# Substitutions in a minibinder against a 2Fe-2S cluster binding protein

The target was a 2Fe-2S iron-sulfur cluster binding domain-containing protein from Alphaproteobacteria.

Target sequence: MRREADMTGTSATFQVTIANRGRTIACAADQTILQAAIAAGIAYPFACATGNCATCISKLDDGTVSLLPRTDAALREAQVRAGLTLTCRAQPRSDVTVTWLARVAD

Starting binder sequence: SNHRRRRKVVKEVKEQIKTLNKAIKAFKKKIKTVKSPKIREEFKEFLKHLKLNRLALKVWAKEGSVSEIKEELSLHKIDLKNRMRKLRAHP

A model of the two together, with the target as the first chain:
């Protein structure tokens, strides 16, 4: 692979499964999971999308993510260790499965 | 009936989208004139989020239940109000 020639075009794409809807979507490594879900027409709960609130809080059921900046009020480090993430700040680093926790279906 | 209730809430979503369109134009205009690079970058981020909010409201109107749409709409209205307050603080 010729990395120096492809640096601008080397955005990896992963499969992200939204367990709440049984949908698998493509998400680039430089996209957040929330961005990809909304672009694919999945009604994913969120409010601020900046990491200042916890509305997009989700279980990271499988896979790894990199987190963009967020406040501790929105997601504490202990919560990350417990397998939680904020999909508005999470960029995939592997294929990923997430389950949103807001608005559990009746 | 659920059909009548859904039609009413979808109409409210369409009204919020119109409000978001106006806000997006206002942020685009302010970004061109604001002197502080820090504020300009913050407003560019706000613009990205408002565009995501607009797309999301369309998705919720299609995919969400009436109660879910009402809740998302309420949260997005509060979010927009807060961002517009920030915009107006920088004449």
């Amino acid at each position: 692979m010729r990395r120096e020639a492809d640096m601008t075009g080397t955005s990896a794409t992963f499969q992200v499964t939204i367990a709440n809807r049984g949908r698998t979507i493509a998400c680039a490594a430089d996209q957040t999971i929330l961005q990809a879900a909304i672009a694919a027409g999945i009604a994913y709960p969120f409010a601020c999308a900046t990491g200042n609130c916890a509305t997009c809080i989700s279980k990271l059921d499988d896979g790894t993510v990199s987190l963009l900046p967020r406040t501790d009020a929105a997601l504490r480090e202990a919560q990350v260790r417990a397998g939680l993430t904020l999909t508005c700040r999470a960029q995939p680093r592997s294929d990923v499965t997430v389950t949103w926790l807001a608005r559990v279906a009746d | 009936s659920n059909h009548r209730r859904r039609r009413k809430v979808v109409k409210e979503v369409k009204e919020q989208i119109k409000t978001l369109n106006k806000a997006i134009k206002a942020f685009k205009k302010k970004i061109k004139t604001v002197k502080s690079p820090k504020i300009r970058e913050e407003f560019k981020e706000f613009l990205k989020h408002l565009k995501l909010n607009r797309l999301a409201l369309k998705v919720w109107a299609k995919e969400g239940s009436v109660s879910e749409i009402k809740e998302e709409l309420s949260l997005h209205k509060i979010d927009l109000k807060n961002r517009m307050r920030k915009l107006r603080a920088h004449p």

All structures and binding outcomes here were computed, not measured.

## Trial 1: Leu55Glu

Outcome for Leu55Glu: predicted to bind more loosely than the starting design. The substitution put a charge on binder helix 2, but neither version could be placed reliably on the target, so no contacts explained the difference. Leu55 stayed.

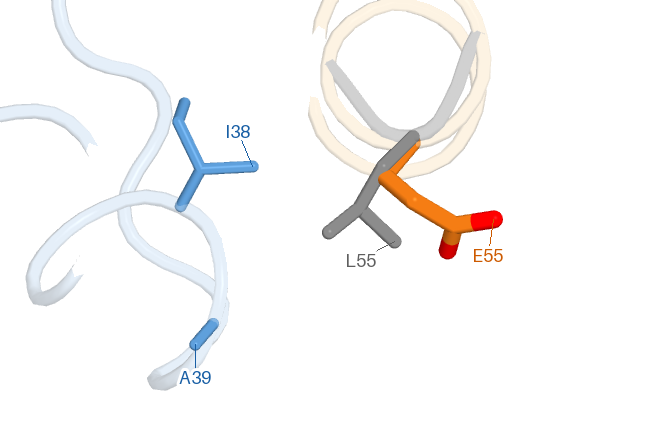
Leu55Glu near target Ile38 and Ala39, with the old side chain gray, the new one orange and target residues blue. These views use one predicted model apiece and draw its polar contacts as dashes; the text goes by what most predictions agree on, which may be fewer bonds.

## Trial 2: Asn53Gln/Trp60Tyr

Quick pass on Asn53Gln/Trp60Tyr: predicted to help binding greatly. A well-defined complex emerged. On binder helix 2, Gln53 lay against target Phe46 and hydrogen-bonded to the Ala47 backbone. Binder Tyr60 rested on target Ala43 and Tyr44, hydrogen-bonding to their backbones and to Arg103. Glutamine's extra reach and tyrosine's hydroxyl plausibly allowed these bonds, though their contributions could not be separated. Both substitutions were carried forward.

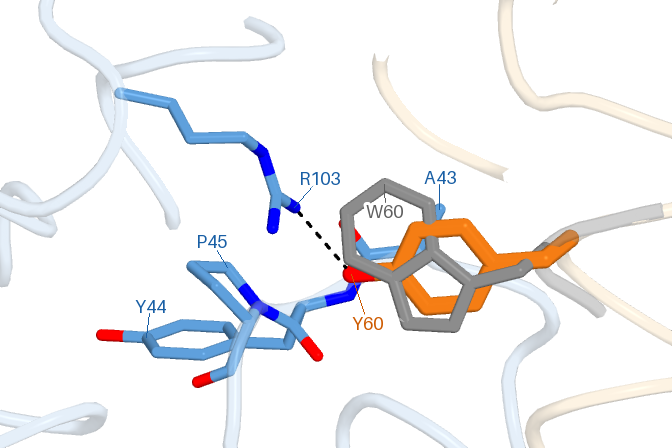
Trp60Tyr with target Ala43, Tyr44, Pro45 and Arg103.

## Trial 3: Leu75Glu

Placed in the best design so far, Leu75Glu seemed strongly unfavorable to predicted binding. This helix 3 position still touched target Ala47, but binder Gln53 lost its bond to that residue's backbone, and binder Glu72 came away from target Pro45. A carboxylate was probably a poor neighbor for the nonpolar alanine. Leu75 was retained.

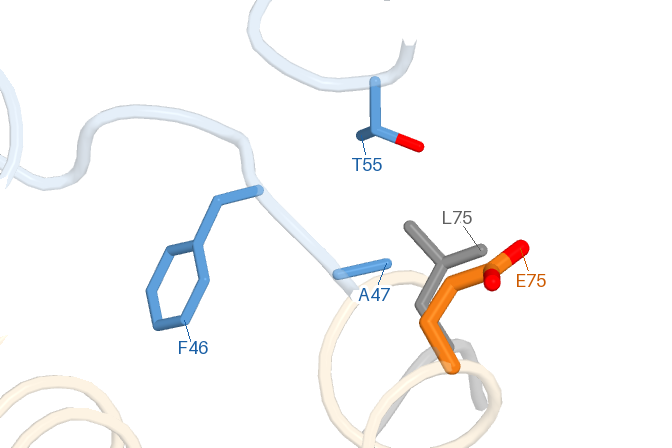
Leu75Glu beside target Phe46, Ala47 and Thr55.

## Trial 4: Glu72Ile

Within the binder, Glu72Ile decreased the computed affinity for the target. From helix 3, Glu72 had leaned on target Pro45, hydrogen-bonded to the Phe46 backbone and formed a salt bridge with Arg103. Isoleucine only grazed Pro45 and Phe46, and its inability to replace the polar interactions likely explained the decline. Glu72 stayed.

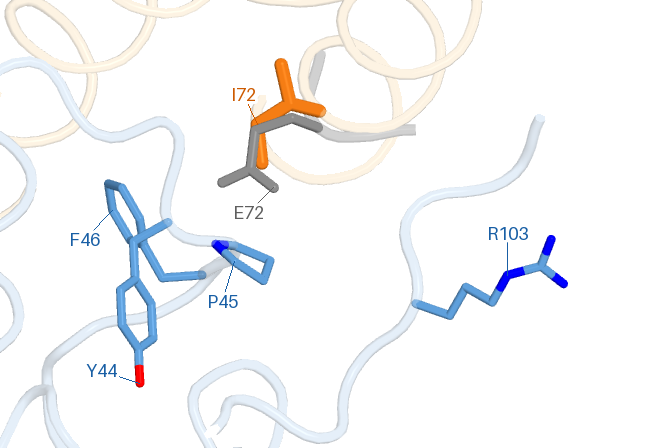
Glu72Ile with target Tyr44, Pro45, Phe46 and Arg103.

## Trial 5: Ala56Met/Glu72Phe

Where Ala56Met/Glu72Phe was made, predicted affinity fell steeply. No dependable complex remained. Binder Ala56, on helix 2, had nestled against target Ile38 and Phe46, where methionine may have been too large. Phenylalanine at binder position 72 could not have kept the salt bridge to target Arg103. Either could have been responsible, and neither was kept.

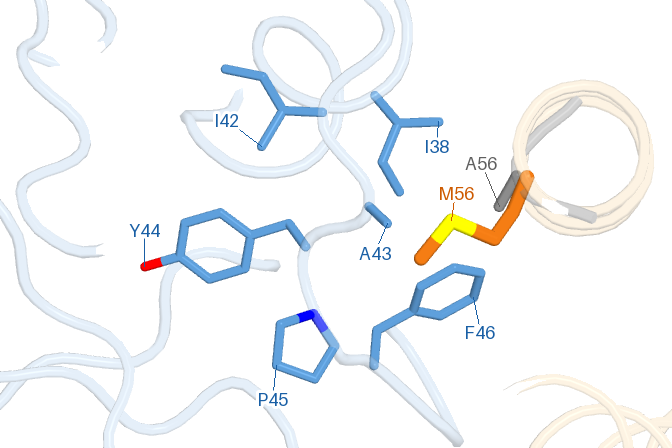
Ala56Met among target Ile38, Ile42, Ala43 and Phe46.

## Trial 6: Glu68Gly/Glu71Arg

Predicted effect of Glu68Gly/Glu71Arg: highly unfavorable for binding. On binder helix 3, Glu68 had paired with target Arg21, and Glu71 with target Arg103. Glycine made no lasting contact, while the new arginine bonded only to the Arg103 backbone. Binder Tyr60 also lost its bonds to target Ala43 and Arg103. Removing negative charge and adding positive charge probably suited this basic patch poorly. The pair was dropped.

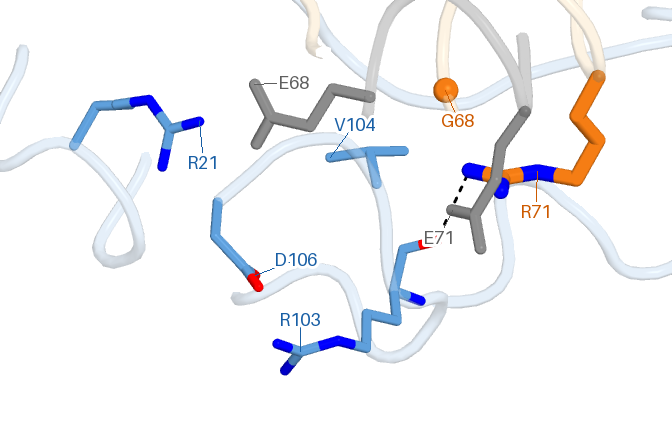
Glu68Gly/Glu71Arg with target Arg21, Arg103, Val104 and Asp106.

## Trial 7: His49Ser

Outcome for His49Ser: predicted to bind more tightly than the best design so far. On helix 2, histidine had pressed against target Phe46, Cys48 and Ala49 and bonded to the backbones of Ala47 and Cys48. Serine kept only the Cys48 bond, and binder Leu75 left target Ala47. However, binder Glu45 gained a salt bridge to target Arg89, and binder Arg83 a hydrogen bond to target Thr50. The smaller side chain may have let these neighbors settle into place. Ser49 was carried forward.

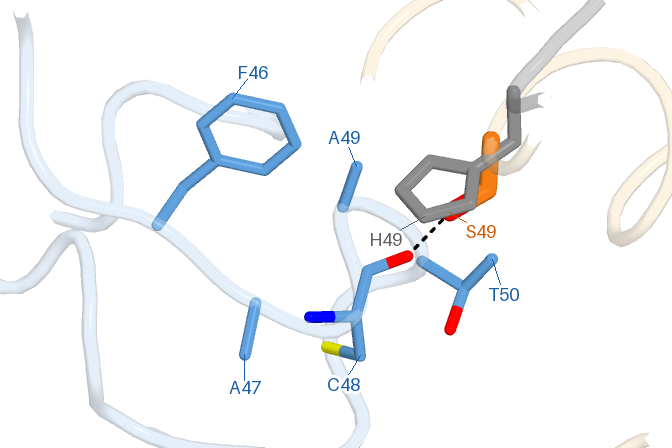
His49Ser beside the target stretch from Phe46 to Thr50.

## Trial 8: Ala56Leu/Glu68Asp

Quick pass on Ala56Leu/Glu68Asp: expected to hurt binding badly. Binder Leu56 reached target Ala43 as well as Ile38 and Phe46, but binder Val59 parted from target Ile42, and binder Tyr60 lost its backbone bonds. The shorter binder Asp68 kept its charge yet missed target Arg21, only brushing Ala105. Added bulk and lost reach were both plausible causes. Neither substitution was kept.

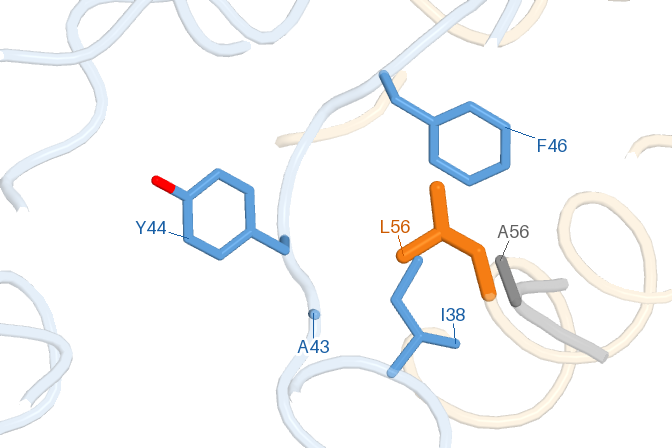
Ala56Leu with target Ile38, Ala43, Tyr44 and Phe46.

## Trial 9: Leu52Lys/Arg83His

In the best design so far, Leu52Lys/Arg83His appeared very unfavorable to modelled binding. The binder's placement became uncertain. Its Leu52, on helix 2, had filled a largely nonpolar patch of target Leu34, Gln35, Ile38 and Phe46, probably a costly place for a charge. Its Arg83, on helix 3, had bonded to target Thr50 and the Cys48 backbone, perhaps beyond histidine's reach. Both substitutions were discarded.

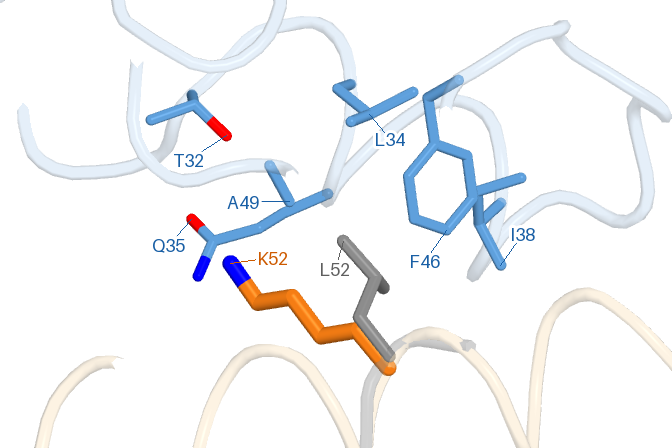
Leu52Lys laid onto the earlier design's pose, near target Leu34, Gln35, Ile38 and Phe46.

## Trial 10: Glu45Asp/Ala56Leu

Within the binder, Glu45Asp/Ala56Leu sharply decreased predicted affinity. With no reliable complex, the reasons could only be inferred: the shorter acid on helix 2 may have fallen short of target Arg89, and leucine may have crowded target Ile38 and Phe46. The binder kept Glu45 and Ala56.

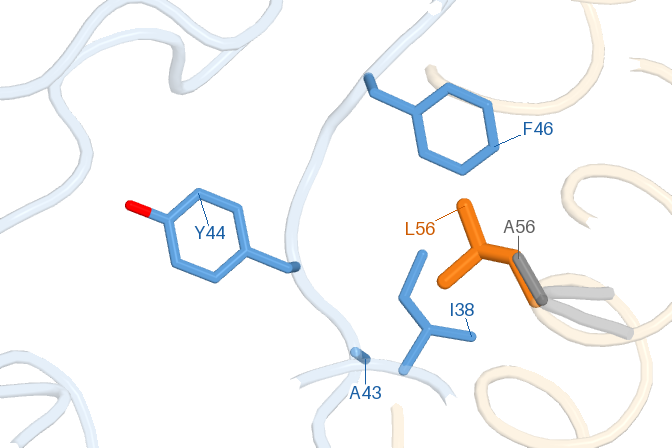
Ala56Leu near target Ile38, Ala43, Tyr44 and Phe46.

## Trial 11: Gln53Val

Where Gln53Val was made, computed affinity dropped a long way. Valine still met target Phe46 but had no amide to bond with the Ala47 backbone. Binder Glu45 also lost target Arg89, although binder His76 gained contact with target Ala47. This lone substitution suggested that nonpolar contact was not enough at position 53. Gln53 stayed.

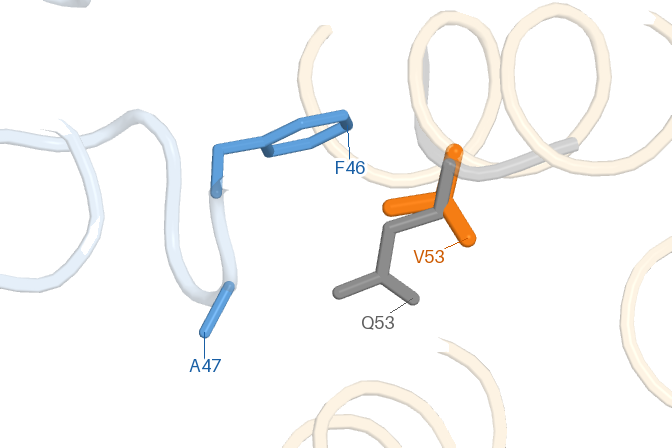
Gln53Val with target Phe46 and Ala47.

## Trial 12: Leu55Met/Glu68Ile

Predicted effect of Leu55Met/Glu68Ile: strongly unfavorable for binding. Binder Met55 kept leucine's contact with target Ile38 and added Ala39. Binder Ile68 lay against target Val104, with no salt bridge to Arg21. Binder Tyr60 lost the same contacts as in trial 6, hinting that Glu68 helped steady this region, though neither trial isolated it. The pair was set aside.

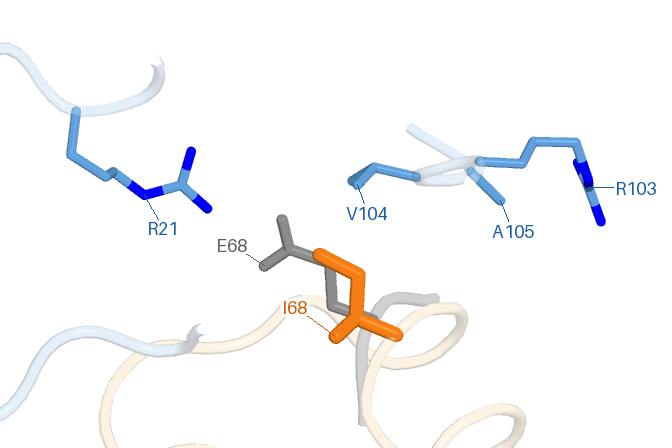
Glu68Ile among target Arg21, Arg103, Val104 and Ala105.

## Trial 13: Tyr60His/Glu71Asn

Outcome for Tyr60His/Glu71Asn: predicted to bind more loosely than the best design so far. Binder His60 touched target Ala43 but made none of tyrosine's hydrogen bonds. Binder Asn71 met target Val104 instead of Arg103, and binder Glu72 lost its salt bridge too. The weakened polar network around target Arg103 was the likely cost. Neither substitution was kept.

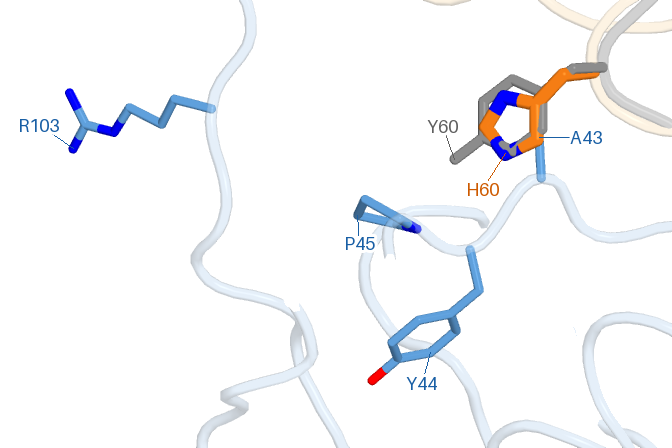
Tyr60His with target Ala43, Tyr44, Pro45 and Arg103.

## Trial 14: Tyr60Trp/Glu72Trp

Quick pass on Tyr60Trp/Glu72Trp: predicted to hurt binding severely. Binder Trp60 covered target Ala43 and Phe46, and binder Trp72 lay across target Pro45, Thr55 and Val104. The polar interactions of both positions vanished, as did those from binder Glu71 to target Arg103 and binder Arg83 to target Thr50. Broad aromatic surfaces apparently could not compensate. The pair was dropped.

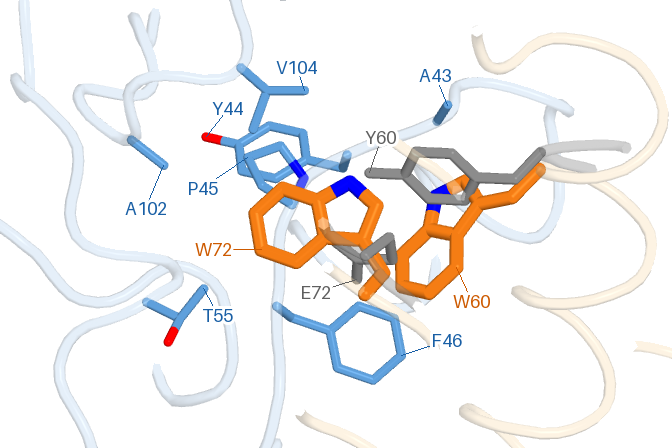
Tyr60Trp/Glu72Trp with target Ala43, Pro45, Phe46, Thr55 and Val104.

## Trial 15: Tyr60Met/Glu71Gln

Introduced into the best design so far, Tyr60Met/Glu71Gln seemed highly unfavorable to computed binding. Binder Met60, lacking a hydroxyl, merely rested on target Ala43. The neutral binder Gln71 exchanged target Arg103 for Val104 and a backbone bond to Ala105. Other contacts shifted, with binder Val59 leaving target Ile42 and Ala43. The new interactions appeared to be poor replacements, and both substitutions were discarded.

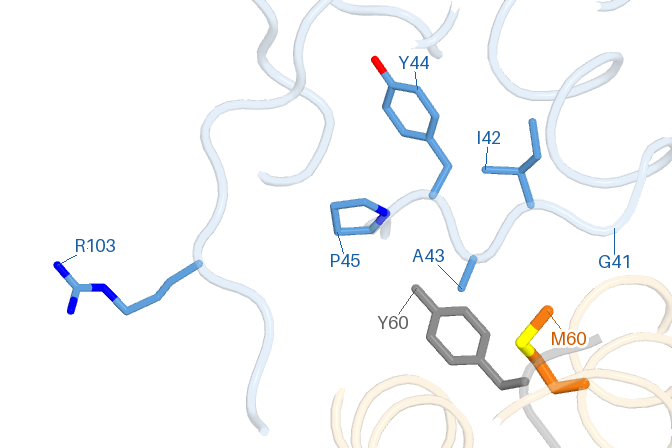
Tyr60Met beside target Gly41 through Pro45 and Arg103.

## Trial 16: Leu52Asp/Ala56Glu

Within the binder, Leu52Asp/Ala56Glu greatly decreased the expected affinity. The binder adopted a different pose, with both positions leaving target Ile38 and Phe46. Its Asp52 skimmed target Ala47 and Thr55, while its Glu56 met target Ala47 and Cys48. The cost of burying carboxylates on a nonpolar patch probably drove the move. Leu52 and Ala56 stayed.

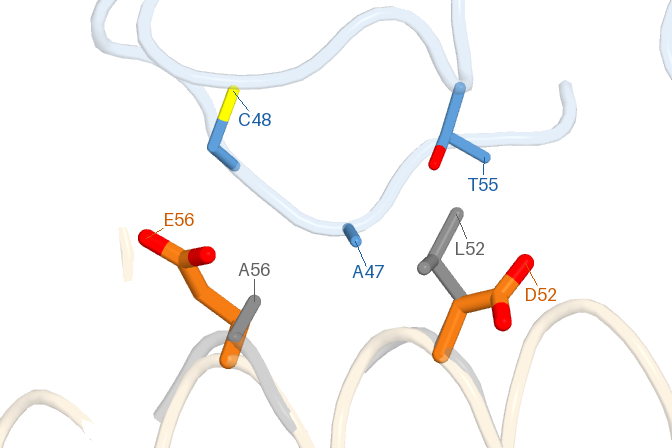
Leu52Asp/Ala56Glu near target Ala47, Cys48 and Thr55, with the old binder laid onto the new pose.

## Trial 17: Glu45Tyr/Glu63Lys

Where Glu45Tyr/Glu63Lys was made, predicted affinity plunged. No trustworthy complex formed. Tyrosine could not have reproduced the salt bridge from binder Glu45 to target Arg89. Binder Glu63, also on helix 2, had only glancing contact with target Gly41, which said little about its role. Neither substitution was kept.

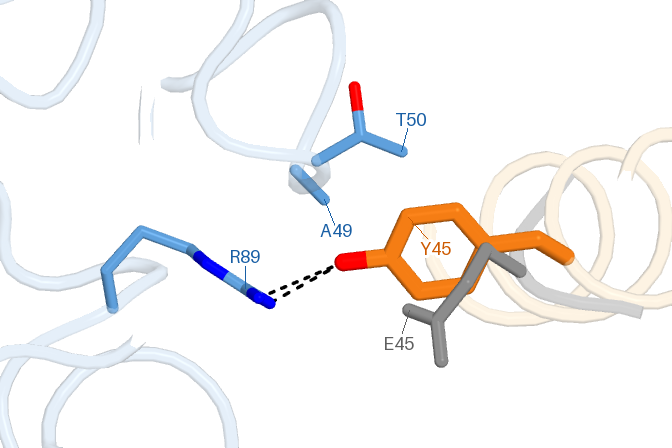
Glu45Tyr with target Ala49, Thr50 and Arg89.

## The final design

The best design overall came from trial 7 and carried His49Ser/Asn53Gln/Trp60Tyr. It had a confidently modelled interface and was predicted to bind far better than the starting design.

Final binder sequence: SNHRRRRKVVKEVKEQIKTLNKAIKAFKKKIKTVKSPKIREEFKEFLKSLKLQRLALKVYAKEGSVSEIKEELSLHKIDLKNRMRKLRAHP

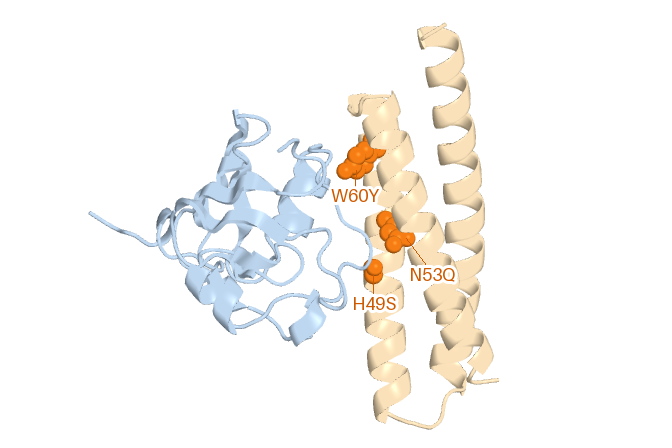
The whole final complex, with the target pale blue, the binder pale orange and the His49Ser/Asn53Gln/Trp60Tyr side chains as orange spheres.

## What this target wants from a binder

The predictions favored a nonpolar face on binder helix 2, with Leu52, Leu55 and Ala56 around target Ile38 and Phe46, and binder Val59 over target Gly41 to Ala43. Every variant that charged position 52 or enlarged position 56 fared far worse, although each carried a second substitution.

Along the target loop from Ala43 to Thr50, they favored side chains able to hydrogen-bond to backbone: binder Ser49, Gln53 and Tyr60, joined in the final model by His76 and Arg83. Single substitutions supported the small serine over histidine at 49 and glutamine over valine at 53. The evidence for Tyr60 came only from paired changes.

Opposite the target's arginines, they favored glutamates: binder Glu45 for target Arg89, binder Glu68 for target Arg21, and binder Glu71 and Glu72 for target Arg103. Only Glu72 was tested alone, but no variant that shortened or removed one of these acids did well.

The predictions argued against charge at the nonpolar binder positions 52 and 75, and less certainly 55, against bulk at 56, and against trading hydrogen bonds or salt bridges for more hydrophobic contact.